Engineer: The target is a DUF4142 domain-containing protein from Chitinophaga, and the site is a mostly helical surface with acidic and nonpolar patches. The binder is a 66-residue minibinder.

Target sequence: MKKTTFFVVVLLGIGMLSSCGNNTQHNRQRETPAESAEAINKADKSIDSLSASFAVNAADDGMMEVAMGKLALEKATDPRVKAFATMSVNDRTKINEELKAIAEKRKIALPSDLSAAGMKAIDKLSQKSGKRFEKEYIAEMVDNHDLDVKDFNNAASNLESISMREWARKTLPIVMMHLDSARAIKNAQ

Starting design: DPLETFLARVATANHLVYRRARRIIKAGEGDDDPAETLAQLRRLFGRQPDFLREEARRLERDLDAQ

A model of the two together, with the target as the first chain:
């Protein structure tokens, strides 16, 4: 299917939300791990919804970045890409562990597995090789870290949870350094 | 472009929902059958507050007018 046709069909699917509820389909779409965590958090009125939403998304994104980084350690040959992937895996694993500890203390449920979309993204990246793999890995890291900077900056400024806000503030410089590193590699490619 | 306008409005309203939508769309890019992508997007936006659902309905009306 052509890319333009795919996007038109995607838009029609989104537009059909007015008939939401999937009431005529026997397709048993499973809740994503993030959606399951959100349902648990929403049921507990003592949990700050903005902190929970940030934490759930940061955990989901962090697992994907570690998985992609490990794939890059296996497949990349450019020393700069391998060095970035090493740093990304090491730093993001520590970031993910810190987030899990804060969430446990605050009784915020987190996803423990990637979503189907996250798994599919990793599978598609894994099917590429050589320079194409390296370009797509680095492009994805730039795109994700651009979004991370916005999310962590907003969390550092606006979350009510002091522990989550301060953690976001301490983590933001690391995310910004990762973005700068990924951009430098992208620009040299 | 109606998709880009819609995504910009989603991003303004809820950046985290925007990130999930963007990931779903990119993961489905190039697929011959969009059924899984459509199901994932429908579930994502169906779980959102009325404001985001109304933006999706507005997109549907814009597409039907074309």
């Amino acid at each position: 299917m052509k890319k333009t046709t795919f996007f038109v069909v995607v838009l029609l699917g989104i537009g059909m939300l007015s008939s939401c509820g999937n009431n005529t389909q026997h397709n048993r779409q499973r809740e994503t791990p993030a959606e399951s965590a959100e349902a648990i958090n929403k049921a507990d009125k003592s949990i700050d919804s903005l902190s929970a939403s940030f934490a759930v998304n940061a955990a989901d994104d962090g697992m994907m970045e570690v998985a992609m980084g490990k794939l890059a350690l296996e497949k990349a040959t450019d020393p700069r890409v391998k060095a970035f992937a090493t740093m990304s895996v090491n730093d993001r694993t520590k970031i993910n562990e810190e987030l899990k500890a804060i969430a446990e203390k605050r009784k915020i449920a987190l996803p423990s597995d990637l979503s189907a979309a996250g798994m599919k993204a990793i599978d598609k990246l894994s099917q590429k090789s050589g320079k194409r793999f390296e370009k797509e890995y680095i492009a994805e890291m730039v795109d994700n870290h651009d979004l991370d900077v916005k999310d962590f900056n907003n969390a550092a400024s606006n979350l009510e949870s002091i522990s989550m806000r301060e953690w976001a503030r301490k983590t933001l410089p690391i995310v910004m350094m990762h973005l700068d590193s990924a951009r430098a590699i992208k620009n040299a490619q | 472009d109606p998709l880009e306008t819609f995504l910009a409005r989603v991003a303004t309203a809820n950046h985290l929902v925007y990130r999930r939508a963007r990931r779903i769309i990119k993961a489905g890019e190039g697929d011959d059958d969009p059924a899984e992508t459509l199901a994932q997007l429908r579930r994502l936006f169906g779980r959102q507050p009325d404001f985001l659902r109304e933006e999706a309905r507005r997109l549907e009306r814009d597409l039907d007018a074309q």

Analyst: Every structure and binding outcome here comes from computed models of the complex, not from measurement.

Engineer: Is the variant with binder substitutions A56I and D64A worse at binding than the starting design?

Analyst: No, it is predicted to be about equivalent, so the starting design stays. In the binder's second helix, A56 only grazes target I14, while the larger isoleucine rests against I14 and L17. A few nonpolar contacts disappear elsewhere, perhaps offsetting that gain. Position 64 has no lasting target contact either way.

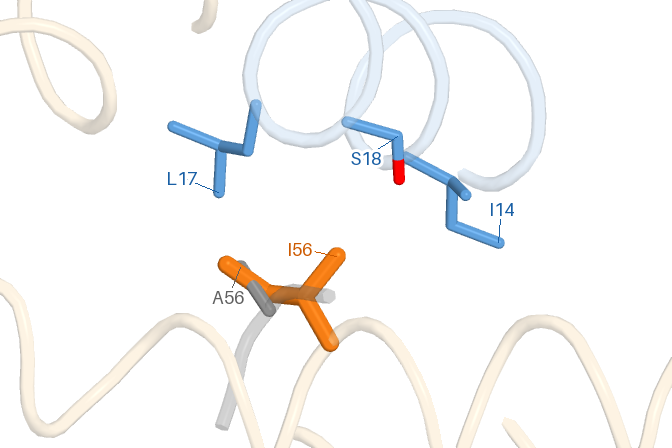
A56I is shown beside target I14, L17 and S18, with the old side chain gray, the new one orange and target residues blue. Each close-up shows one of several predicted models, with close polar atoms joined by dashes; only those that persist from model to model count as bonds in the text.

Engineer: So if I introduce A56V, does binding go down?

Analyst: Yes, predicted binding drops, and alanine stays. The variant cannot be placed reliably on the target, so contacts offer no explanation. Size alone is an unlikely cause, since isoleucine is tolerated alongside D64A.

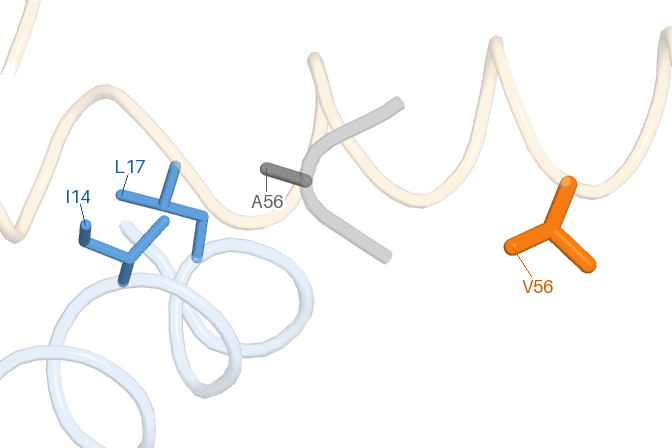
A56V is overlaid on the earlier design's pose, near target I14 and L17.

Engineer: Is it true, as my colleague thinks, that the variant with K26Y and A27S binds more poorly than the best design so far?

Analyst: Yes, far more poorly in the prediction, with no dependable pose. In the binder's first helix, K26 forms salt bridges with target E140 and D143, and A27 nestles against target A117 and K120. Tyrosine removes the charge and serine adds polarity to a close contact; either could be responsible.

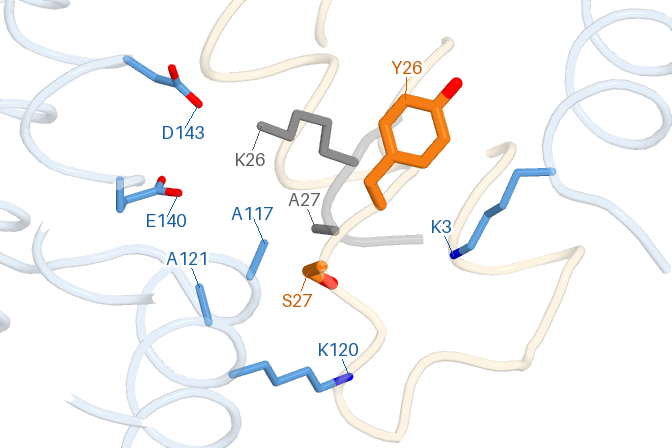
K26Y and A27S are shown with target K3, A117, K120, A121, E140 and D143.

Engineer: Does E54R impair binding?

Analyst: No, it improves predicted binding and is carried forward. This second-helix position goes from negative to positive, but neither residue touches the target steadily, so contacts don't explain the gain. A more positive binder may simply suit the acidic site.

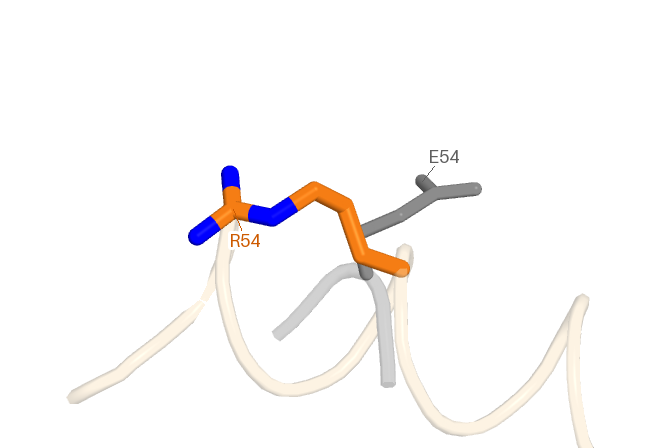
E54R is shown with no target residue close enough to draw.

Engineer: With H15F, would the binder hold the target more firmly?

Analyst: No, less firmly in the model, so it is not kept. H15, in the first helix, hydrogen-bonds to target D151. Phenylalanine instead lies against target L147, K150 and D151, and here that packing apparently does not repay the lost bond.

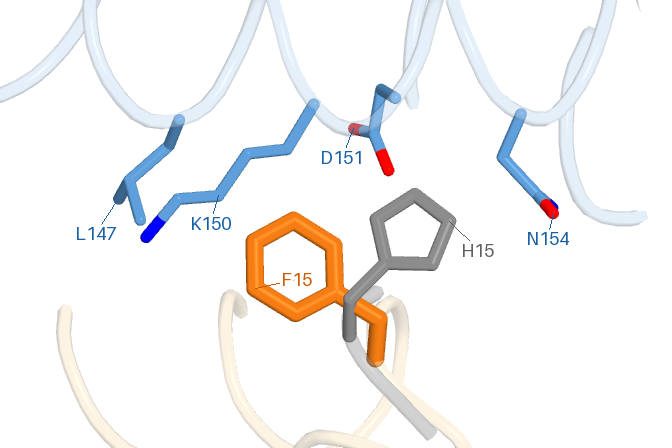
H15F is shown with target L147, K150, D151 and N154.

Engineer: Explain what A27R does to binding.

Analyst: It greatly impairs predicted binding. The binder's alanine fits against target A117 and K120, with its backbone hydrogen-bonded to K124, whereas the variant has no reliable placement. A long, positive side chain plausibly fits badly in that small space beside lysines.

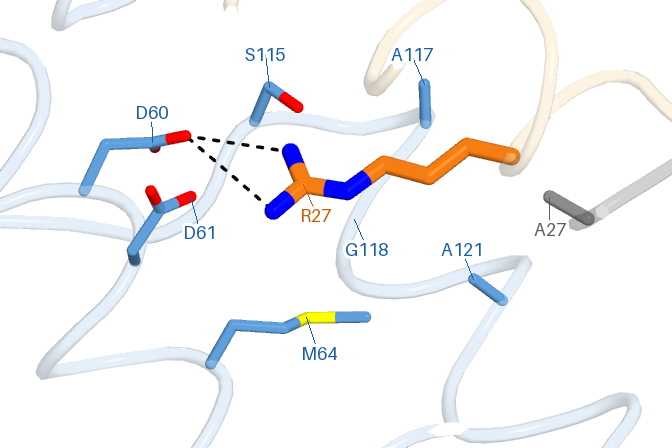
A27R is shown with target D60, D61, M64, S115, A117, G118 and A121.

Engineer: Is the variant with A11D and H15F worse at binding than the best design so far?

Analyst: No, it is predicted to be better, and both substitutions are kept. F15 again trades the hydrogen bond for packing against target L147, K150 and D151. Position 11, a helical turn away, has no steady contact before or after. However, the binder shifts, and its R9 gains a salt bridge to target D48, contact with L50 and a hydrogen bond to the N158 backbone. Since H15F alone fares worse, A11D makes the difference here, perhaps through that shift. Whether it would help without F15 is unknown.

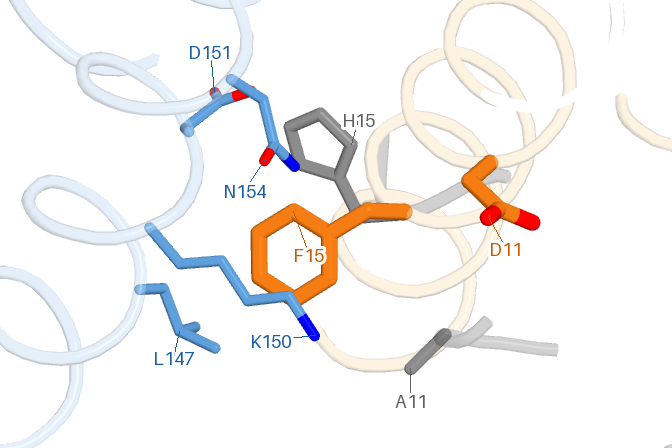
A11D and H15F are shown with target L147, K150, D151 and N154.

Engineer: So if I introduce A13Q, does binding go down?

Analyst: No, predicted binding goes up, and Q13 is carried forward. Alanine at this first-helix position just brushes target L50. Glutamine is longer and its amide hydrogen-bonds to target S53, which probably accounts for the gain.

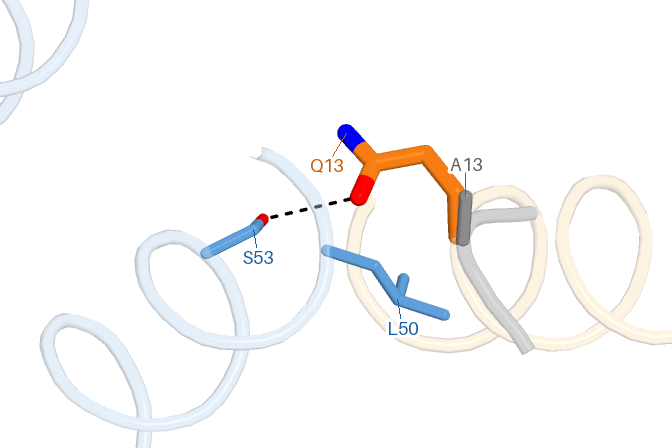
A13Q is shown with target L50 and S53.

Engineer: My colleague thinks the T12R variant binds more poorly than the best design so far. Is that true?

Analyst: Yes, it is predicted to bind far more poorly. T12, in the first helix, touches target L50 and N154 and hydrogen-bonds to N158. Arginine keeps none of this, the pose moves, and binder R9 loses its contacts too, although salt bridges form elsewhere. The spot seems to suit a compact polar residue.

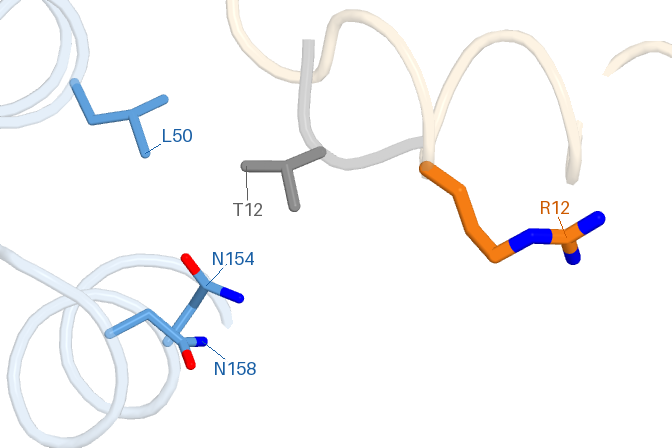
T12R is shown with target L50, N154 and N158.

Engineer: Does E4Q impair binding?

Analyst: No, predicted binding is left about intact, and the best design so far stays. Near the start of the first helix, neither glutamate nor its neutral counterpart engages the target steadily.

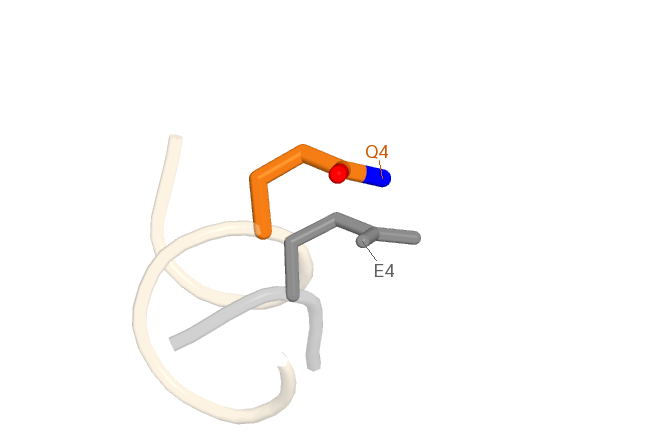
E4Q is shown with no target residue near enough to draw.

Engineer: With R19L, would the binder hold on more firmly?

Analyst: No, far less firmly by prediction. From the first helix, R19 forms salt bridges with target D61, D148 and D151, hydrogen-bonds to N144 and lies against L147. The leucine variant finds no convincing pose, probably because a nonpolar side chain cannot satisfy that acidic cluster.

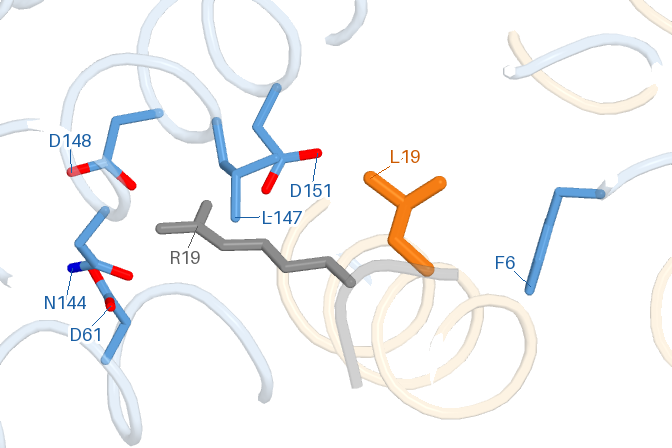
R19L is overlaid on the earlier design's pose, with target F6, D61, N144, L147, D148 and D151.

Engineer: Explain what V17G and R54K together do to binding.

Analyst: They severely impair modelled binding and leave the pose uncertain. Binder V17 has no steady target contact, but flexible glycine may destabilize the first helix. Binder R54 by now hydrogen-bonds to target S49, which lysine might not reproduce despite its matching charge. The two effects cannot be separated.

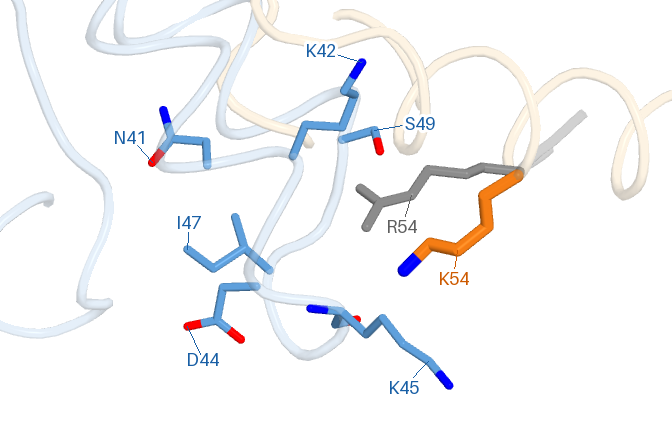
R54K is overlaid on the earlier design's pose, with target N41, K42, D44, K45, I47 and S49.

Engineer: Does the R19S variant bind more poorly than the best design so far, as my colleague thinks?

Analyst: Yes, its predicted binding is far weaker. Serine replaces arginine's network with a hydrogen bond to target D151. The binder shifts, its R23 reaches target D148, and its R9 and T12 lose their bonds to target N158. Together with leucine, this suggests position 19 needs both reach and positive charge.

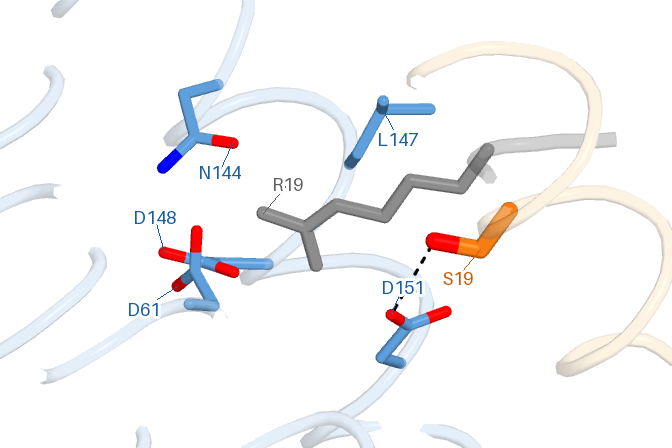
R19S is shown with target D61, N144, L147, D148 and D151.

Engineer: Does L16N impair binding?

Analyst: Yes, predicted binding is badly impaired. L16, in the middle of the first helix, sits against target S53, F54 and N57. Asparagine hydrogen-bonds to S53 and N57 but loses F54. The new bonds probably cannot repay the lost hydrophobic contact and the cost of taking an amide out of water.

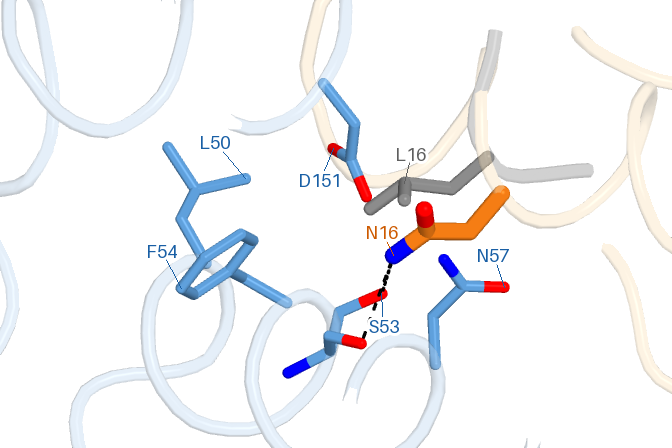
L16N is shown with target L50, S53, F54, N57 and D151.

Engineer: Would R23V make the binder hold on more firmly?

Analyst: No, it is expected to hold far less firmly, and no trustworthy pose emerges. R23, in the first helix, lies along target M64 and A117, forms a salt bridge with E140 and hydrogen-bonds to N144. Short, uncharged valine cannot supply those polar contacts, a likely reason for the loss.

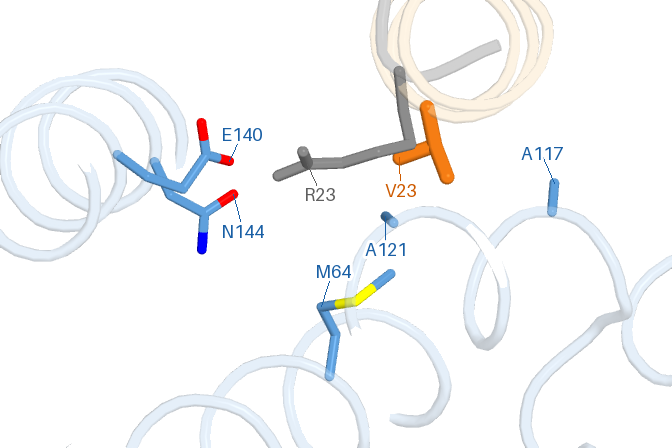
R23V is shown with target M64, A117, A121, E140 and N144.

Engineer: Which design is best overall?

Analyst: The one carrying A11D, A13Q, H15F and E54R. It is predicted to bind far better than the start, with a confidently modelled interface.

Final sequence: DPLETFLARVDTQNFLVYRRARRIIKAGEGDDDPAETLAQLRRLFGRQPDFLRREARRLERDLDAQ

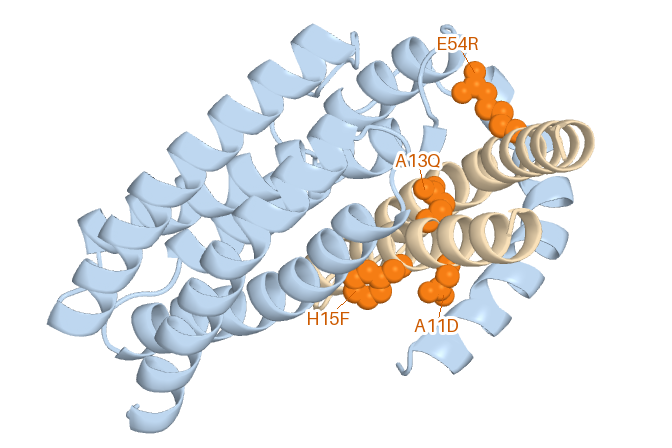
The whole final complex is shown with the target pale blue, the binder pale orange and side chains that differ from the start as orange spheres.

Engineer: What does this target want from a binder?

Analyst: The predictions favor a first helix that presents long, positive side chains to the target's acids: R19 to D61, D148 and D151, R23 to E140, and probably K26 to E140 and D143. Binder R9, R20 and R22, and R43, R47 and R58 in the second helix, add salt bridges, though no variant tests them.

Between those charges, the models favor hydrophobic L16 against target F54, compact T12 by target N158, Q13 reaching target S53, and a small alanine at binder position 27. Arginine is preferred to glutamate at 54, and F15 is favored only in company with D11. The predictions argue against short, uncharged residues at 19 or 23, against trading leucine's packing at 16 for hydrogen bonds, and against arginine at 12 or 27, however acidic the wider site is.